Client: The target is a carrier domain-containing protein from Polyangiaceae, possibly just one domain of it: MSTATTESTIRKFLVTSFGYRGATEDLGADVHLLDQGILDSTAVLEIVSYLESDLGIQVADEEMVPENFGSIARLTAYVENKKNGAS

The starting binder is: SRYERARELLEEFRGNWVISLIFEEARELGRADGVSEEDVERFLRLVARALTVPEREYPRVERRIRDFPAFRDREVAERLLRAVEKFRERLRRR

Predicted complex (target, then binder):
């Protein structure tokens, strides 16, 4: 699965779920989501639920870190790594 | 042993990024609302209890958080309790 497809999937979810917080279609992939007010404790847990229910990825508690969840690019890389680790 | 398991839980709690966000959010909301530092600390202790108490005790702690005088007429408690409840749900599944 291509990285561009994964990024588009994640971007669509973030815009749909957090558009009211400023998650727009043209948000830069490297923009720090916490600094923009898009992430908070609830948002991280909602993203985890989405990844587990819709994408079939299991998220360990120690993986809920800014290095994995802090930007669209980081989330995309995290998802790609979890999918490829399964193969 | 029970002691080792309790210590492991406290260590996991101390280093968990989502829990640290919950506490930081509570402090920021208290400052924005003009709540005293003493009352913010008391509120944070209730939130910490809500993260750790058994399911039978949770409704009582939840009520104390909702009725906390400094935040009673604000949506602060509701936002934080949603995060606490999601976190507790994950703990049950682990």
């Amino acid at each position: 699965m291509s990285t561009a497809t994964t990024e588009s999937t994640i971007r669509k979810f973030l815009v749909t779920s957090f558009g009211y917080r400023g998650a727009t279609e043209d948000l830069g992939a490297d923009v720090h989501l916490l600094d923009q007010g898009i992430l908070d404790s609830t948002a991280v847990l909602e993203i985890v639920s989405y990844l587990e229910s819709d994408l079939g990825i299991q998220v360990a508690d120690e993986e809920m870190v800014p290095e994995n969840f802090g930007s669209i690019a980081r989330l995309t890389a995290y998802v790609e790594n979890k999918k490829n680790g399964a193969s | 042993s029970r002691y080792e398991r309790a210590r492991e839980l406290l260590e996991e709690f101390r280093g968990n990024w989502v829990i640290s966000l919950i506490f930081e959010e509570a402090r920021e909301l208290g400052r924005a609302d003009g709540v005293s530092e003493e009352d913010v600390e008391r509120f944070l202790r209730l939130v910490a209890r809500a993260l750790t108490v058994p399911e039978r005790e949770y409704p009582r702690v939840e009520r104390r958080i909702r009725d906390f005088p400094a935040f009673r007429d604000r949506e602060v408690a509701e936002r934080l309790l949603r995060a606490v409840e999601k976190f507790r749900e994950r703990l049950r599944r682990r």

Where do they meet?

Consultant: All structures and outcomes here are computational predictions, with no assay behind them. The target offers a helical stretch from Ser41 to Glu52, a hydrophobic patch including Leu34, Val44, Leu45, Met64 and Val65, and the acidic residues Asp40, Glu52 and Asp61. The binder faces it mainly with helices 2 and 5.

Client: Substitutions are always in the binder, and the partners I name are the target's. In helix 2, Glu25 hydrogen-bonds to Ser41 beside the like-charged Asp40. Phe87 in helix 5 grazes Leu45, and terminal Arg94 forms a salt bridge with Asp61. Does E25Y/F87Y/R94V improve binding?

Consultant: No, predicted binding is far worse than the start's, and the mutant cannot be placed reliably. Losing both polar anchors may be responsible, but the substitutions cannot be separated.

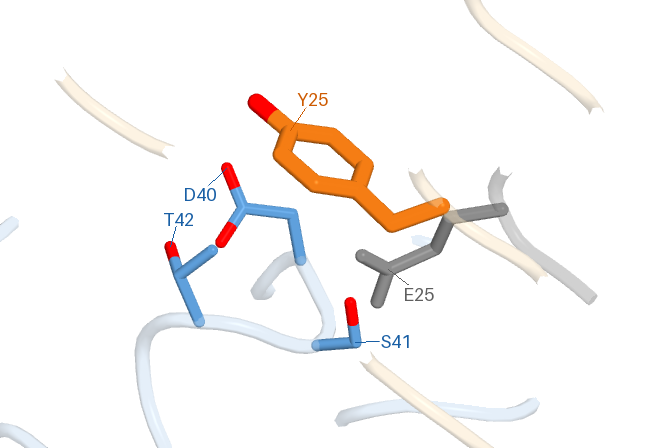
E25Y near target Asp40, Ser41 and Thr42, with the old side chain gray, the new one orange and target residues blue. Each close-up shows one of several predicted models, with close polar atoms joined by dashes; the description keeps to bonds found in a majority of the models.

Client: Leu21 in helix 2 rests against Leu34 and Ser41, and Lys86 in helix 5 against Leu45 and Glu46. Rank L21I/K86E against the start.

Consultant: The start is predicted to bind far more strongly, and the mutant's position is uncertain. A glutamate beside target Glu46 could be repelled, and isoleucine's branching may fit poorly.

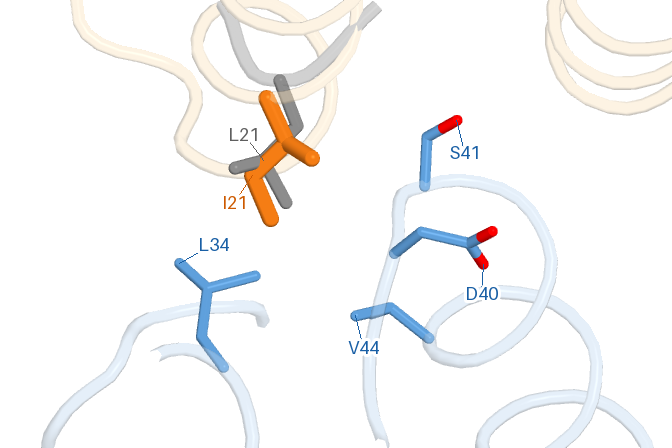
L21I near target Leu34, Asp40, Ser41 and Val44.

Client: Trp17 in helix 2 covers Val44, Met64, Val65, Pro66 and Phe69. Would you expect W17F/E25N/F87G, which also replaces the Ser41 and Leu45 partners, to destabilise the complex?

Consultant: Yes, it is likely destabilised severely, with no dependable binding geometry. All three side chains shrink, and glycine tends to weaken helices, so several causes are plausible.

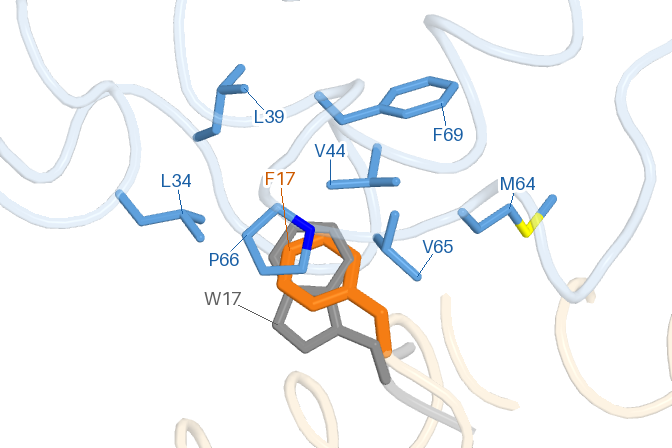
W17F amid target Leu34, Val44, Met64, Val65, Pro66 and Phe69.

Client: Ile22 in helix 2 touches Ser41, while Arg79 in helix 5 only brushes Thr42. Is I22A/R79E harmful or helpful?

Consultant: Very harmful, apparently, and no convincing arrangement emerges. Glu79 would bring negative charge toward target Asp40, while alanine may leave a gap beside Ser41.

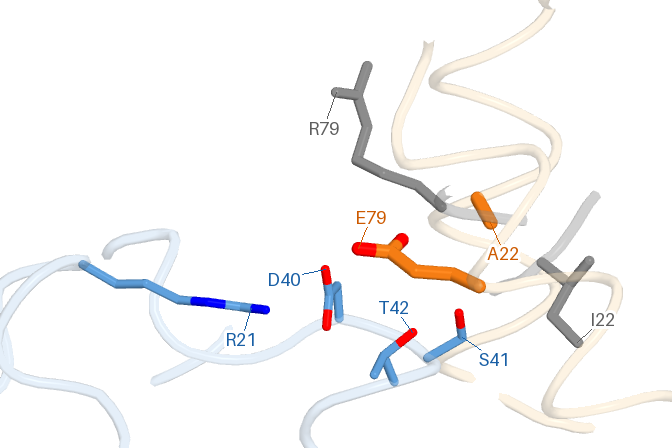
R79E and I22A near target Asp40, Ser41 and Thr42, with the mutant laid onto the earlier design's pose.

Client: Take Trp17 on its hydrophobic patch again, with loop residue Ala70 and helix 5's Leu91, neither in steady contact. Does W17L/A70D/L91M retain less affinity than the start?

Consultant: No, it is predicted to hold more, and becomes the current lead. Leu17 contacts target Leu34, Val44 and Val65 and makes a backbone hydrogen bond with Met64. Binder Phe13 and Asn16 now reach Asp61. The smaller leucine may let this segment settle closer, though Asp70 and Met91, still without steady contacts, could contribute indirectly.

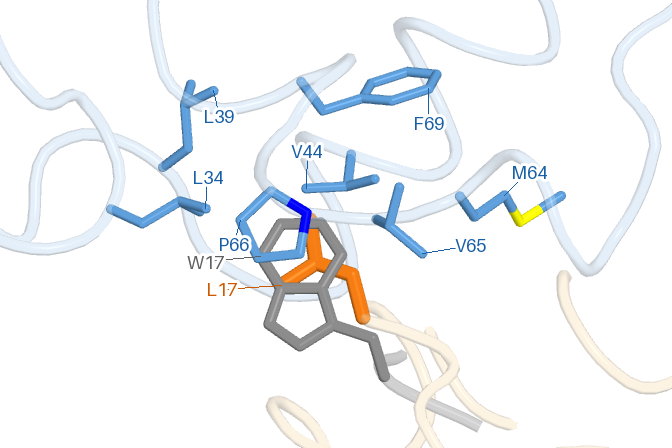
W17L amid target Leu34, Val44, Met64, Val65, Pro66 and Phe69.

Client: Loop residue Asn16 hydrogen-bonds to Asp61's backbone and touches Met64. Phe87 still skims Leu45, and Arg94 pairs with Asp61. Tell me what N16Y/F87M/R94Y does to affinity.

Consultant: It lowers predicted affinity sharply, leaving no trustworthy pose. Two links to target Asp61 are replaced together, which may loosen that edge.

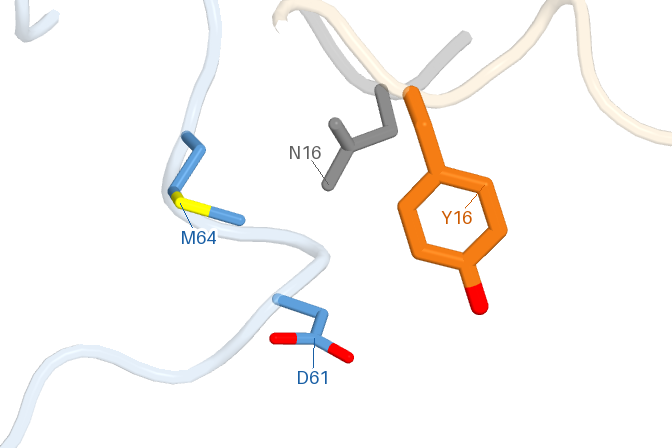
N16Y beside target Asp61 and Met64.

Client: In helix 5, Arg90 forms salt bridges with Glu52 and Asp61, hydrogen-bonds to Val59's backbone and touches Met64. Arg93 is marginally in reach of Glu52. Does R90P/R93P improve binding?

Consultant: No, predicted binding is far worse, and placement is unreliable. Proline cannot supply arginine's charge or hydrogen bonds, and two prolines probably disrupt the helix.

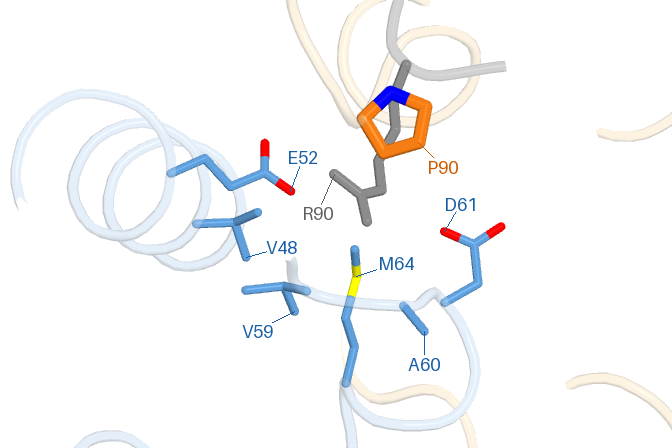
R90P near target Glu52, Val59, Asp61 and Met64.

Client: Also in helix 5, Arg82 just brushes Thr42, as Phe87 does Leu45. Rank R82E/F87W against the current lead.

Consultant: The mutant appears stronger and becomes the current lead. Glu82 settles against target Thr42 and Trp87 against Leu45. Binder Ala83 gains a backbone hydrogen bond to Thr42, which Lys86 now touches too. The larger ring may fill spare room and help seat the helix, though either substitution could account for the gain.

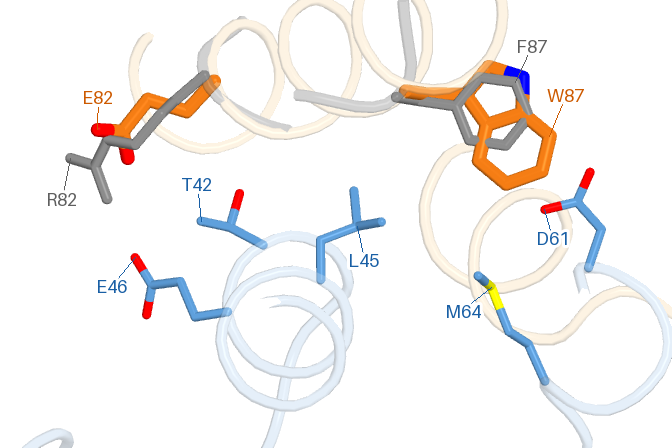
R82E and F87W near target Thr42, Leu45, Glu46, Asp61 and Met64.

Client: Leu21 now leans on Ser41, and Lys86 on Thr42 and Leu45. Would you expect L21F/K86M to destabilise the complex?

Consultant: No, stability likely stays about the same, so the current lead stands. Phe21 spreads over target Leu34, Leu39, Asp40, Ser41 and Val44, but binder Glu25 loses packing against Asp40 and Ser41, perhaps cancelling the gain. Met86 keeps both contacts, suggesting that lysine's carbon chain matters more than its charge.

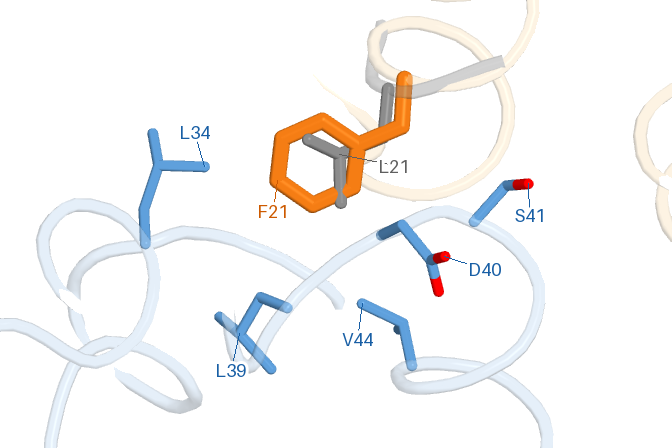
L21F amid target Leu34, Leu39, Asp40, Ser41 and Val44.

Client: Val18 in helix 2 sits against Val44 and Leu45, and Arg90 links Glu52, Val59 and Asp61. Is V18N/R90W harmful or helpful?

Consultant: Very harmful, apparently. Trp90 lies against target Leu45, Val48, Asp61 and Met64, but both salt bridges and the hydrogen bond disappear. Asn18 keeps valine's neighbours, putting a polar amide on a greasy surface. Both look like chemical mismatches.

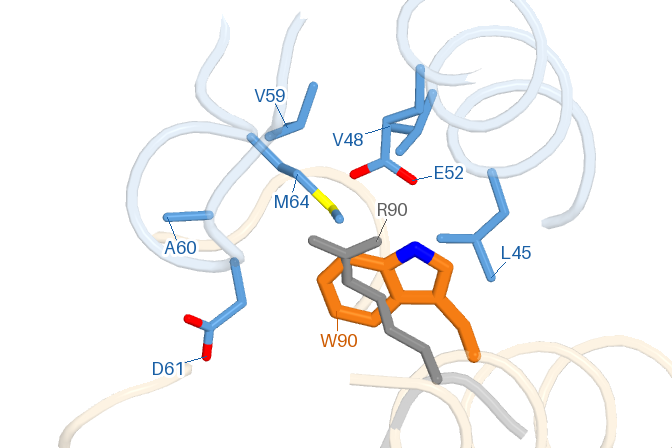
R90W near target Leu45, Val48, Glu52, Val59, Asp61 and Met64.

Client: Loop residue Phe13 touches Asp61, Val18 meets Val44 and Leu45, and Glu25 bonds to Ser41. Does F13Y/V18I/E25K retain less affinity than the current lead?

Consultant: Yes, far less is predicted, with no credible placement. Lysine might seem suited to target Asp40, but it cannot accept hydrogen bonds from Ser41. The two slightly larger side chains could also crowd the interface.

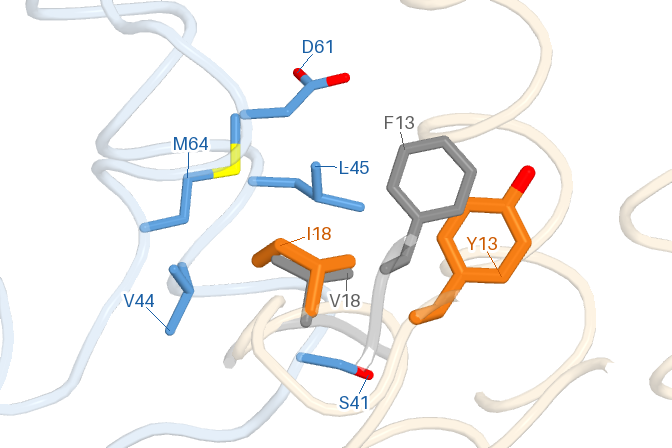
V18I and F13Y near target Ser41, Val44, Leu45, Asp61 and Met64.

Client: Glu82 and Lys86 both contact Thr42, and Lys86 also reaches Leu45. Tell me what E82I/K86P does to affinity.

Consultant: It lowers predicted affinity greatly. Both new residues only skim their partners, and binder Glu25 and Arg79 lose packing against Asp40. Proline probably distorts helix 5, though isoleucine may share the blame.

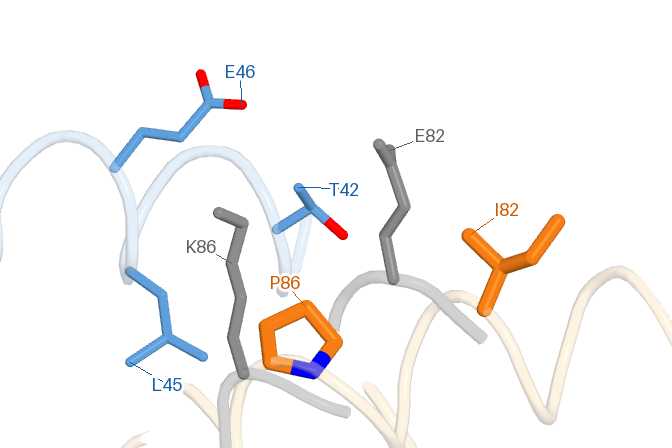
K86P and E82I near target Thr42, Leu45 and Glu46.

Client: In the current lead, Arg79 forms a salt bridge with Asp40 and a backbone hydrogen bond to Thr42. Glu25 holds Ser41, and Glu82 touches Thr42. Does E25K/R79N/E82D improve binding?

Consultant: No, predicted binding is worse. Lys25 finds no steady partner, Asn79 and Asp82 hardly reach target Thr42, and binder Ala83 loses its hold on Ser41 and Thr42. The shorter side chains may be unable to span the gap.

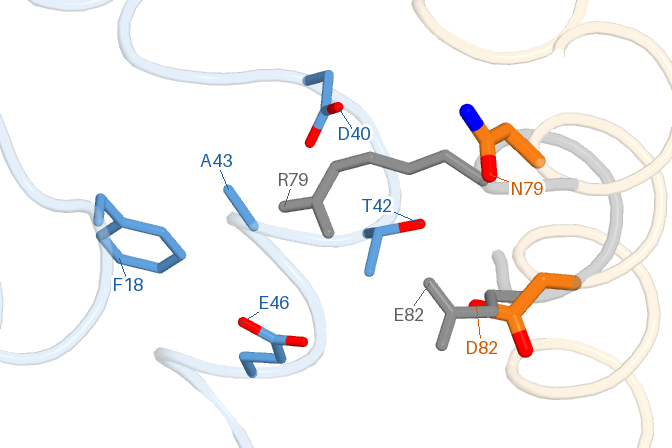
R79N and E82D near target Asp40, Thr42, Ala43 and Glu46.

Client: With Glu25 on Ser41 and Arg79 on Asp40 and Thr42, rank E25N/R79Y against the current lead.

Consultant: The current lead is predicted to bind far more strongly. Asn25 makes no lasting contact, Tyr79 merely grazes target Thr42, and binder Ala83 lets go of Thr42. Neutral polar groups seem poor replacements for this charged pair.

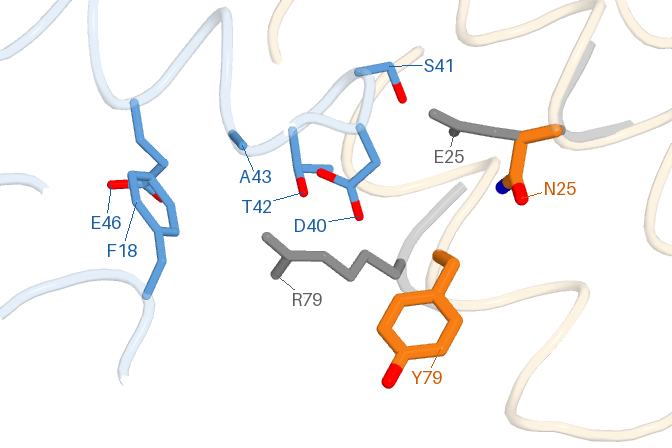
R79Y and E25N near target Asp40, Ser41, Thr42 and Ala43.

Client: Would you expect R79K/K86W to destabilise the complex? It replaces the arginine paired with Asp40 and the lysine lying across Thr42 and Leu45.

Consultant: Yes, it is likely destabilised. Lys79 loses the salt bridge and sits near the target's like-charged Arg21. Trp86 leaves Thr42, contacting Leu45, Val48 and Met64 and hydrogen-bonding to Ser49. Positive charge alone may not suffice at 79, or the bulky ring may displace the helix.

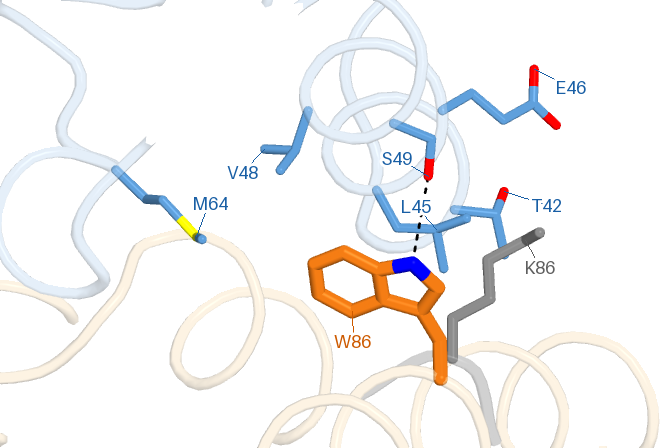
K86W near target Thr42, Leu45, Val48, Ser49 and Met64.

Client: Ala83 in helix 5 nestles against Ser41 and Thr42, with a backbone hydrogen bond to Thr42, one turn from Arg79 and its Asp40 bridge. Is R79Y/A83L harmful or helpful?

Consultant: Very harmful, apparently. Both new residues make only glancing contact, and binder Phe13 and Glu25 lose packing. Leucine may be too large for this close approach, but R79Y also appears in an earlier weakened mutant, so size is not established as the cause.

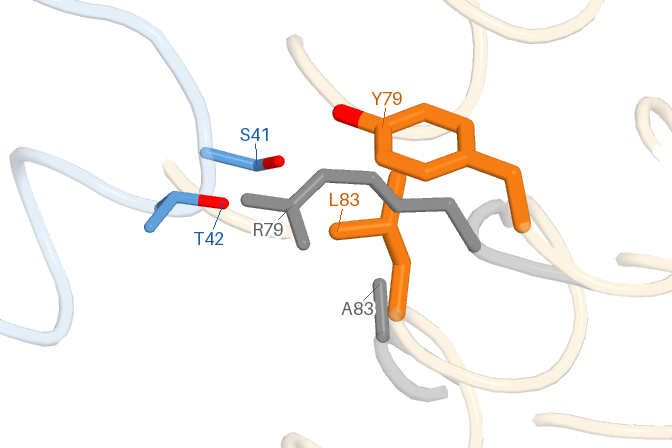
R79Y and A83L near target Ser41 and Thr42, with the old binder laid onto the new pose.

Client: Phe13 rests on Asp61, Glu25 bonds to Ser41, and Arg79 pairs with Asp40. Does F13L/E25A/R79E retain less affinity than the current lead?

Consultant: Yes, it is predicted to retain far less. Leu13 scarcely reaches target Asp61, Ala25 and Glu79 have no steady partners, and binder Glu82 and Ala83 lose contacts with Thr42. Charge reversal beside Asp40 plausibly compounds the loss of the Ser41 hydrogen bonds.

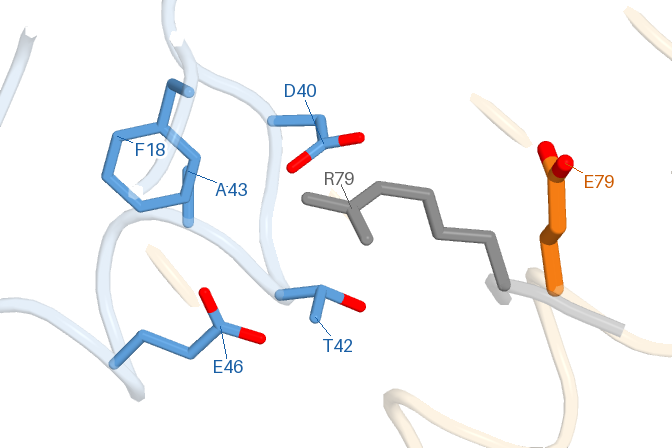
R79E near target Asp40, Thr42, Ala43 and Glu46.

Client: Leu21 touches Ser41, and Arg94 forms its salt bridge with Asp61. Tell me what L21I/R94Q does to affinity.

Consultant: It lowers predicted affinity substantially. Ile21 contacts target Asp40 and Ser41, but Gln94 keeps only a faint touch on Asp61, and binder Arg79 lies near target Arg21. The lost salt bridge is a plausible cause, although L21I also features in another much weaker mutant.

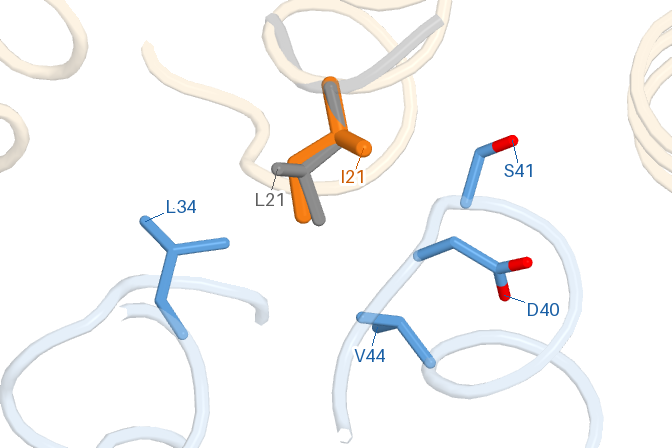
L21I beside target Leu34, Asp40, Ser41 and Val44.

Client: Which design is best overall?

Consultant: The one carrying W17L/A70D/R82E/F87W/L91M, predicted to bind far better than the start, with a confidently modelled interface. Its sequence is: SRYERARELLEEFRGNLVISLIFEEARELGRADGVSEEDVERFLRLVARALTVPEREYPRVERRIRDFPDFRDREVAERLLEAVEKWRERMRRR

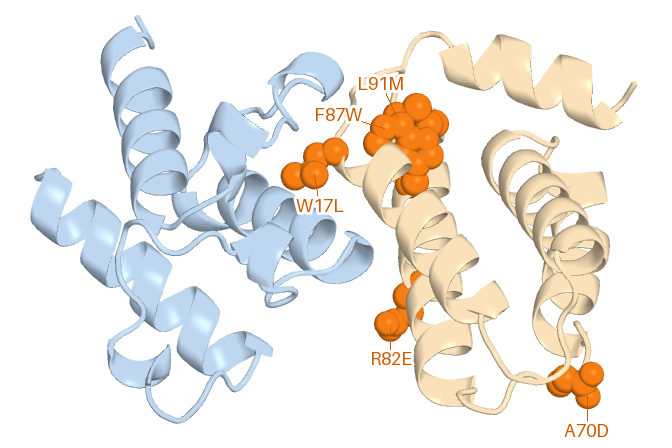
The whole final complex, with the target pale blue, the binder pale orange and side chains that differ from the start as orange spheres.

Client: What does this target want from a binder?

Consultant: The predictions favor a hydrophobic centre with polar anchors around it, though every mutant combines substitutions, so individual preferences are inferences. In the centre, they favor binder Leu17, Val18 and Trp87 against the target's Leu34, Val44, Leu45 and Val65 patch. Position 21 appears to accept leucine or phenylalanine, and 86 a long, flexible lysine or methionine.

On one edge, they favor binder Glu25 hydrogen-bonding to target Ser41, Arg79 pairing with Asp40, and Glu82 and a small Ala83 close to Thr42. On the other, they favor binder Arg90 between target Glu52 and Asp61, with Phe13, Asn16 and Arg94 also holding Asp61.

They weigh against prolines in helix 5, acidic residues at 79 or 86, a polar residue at 18, and giving up Glu25 or the anchoring arginines, even for an aromatic ring that touches more surface.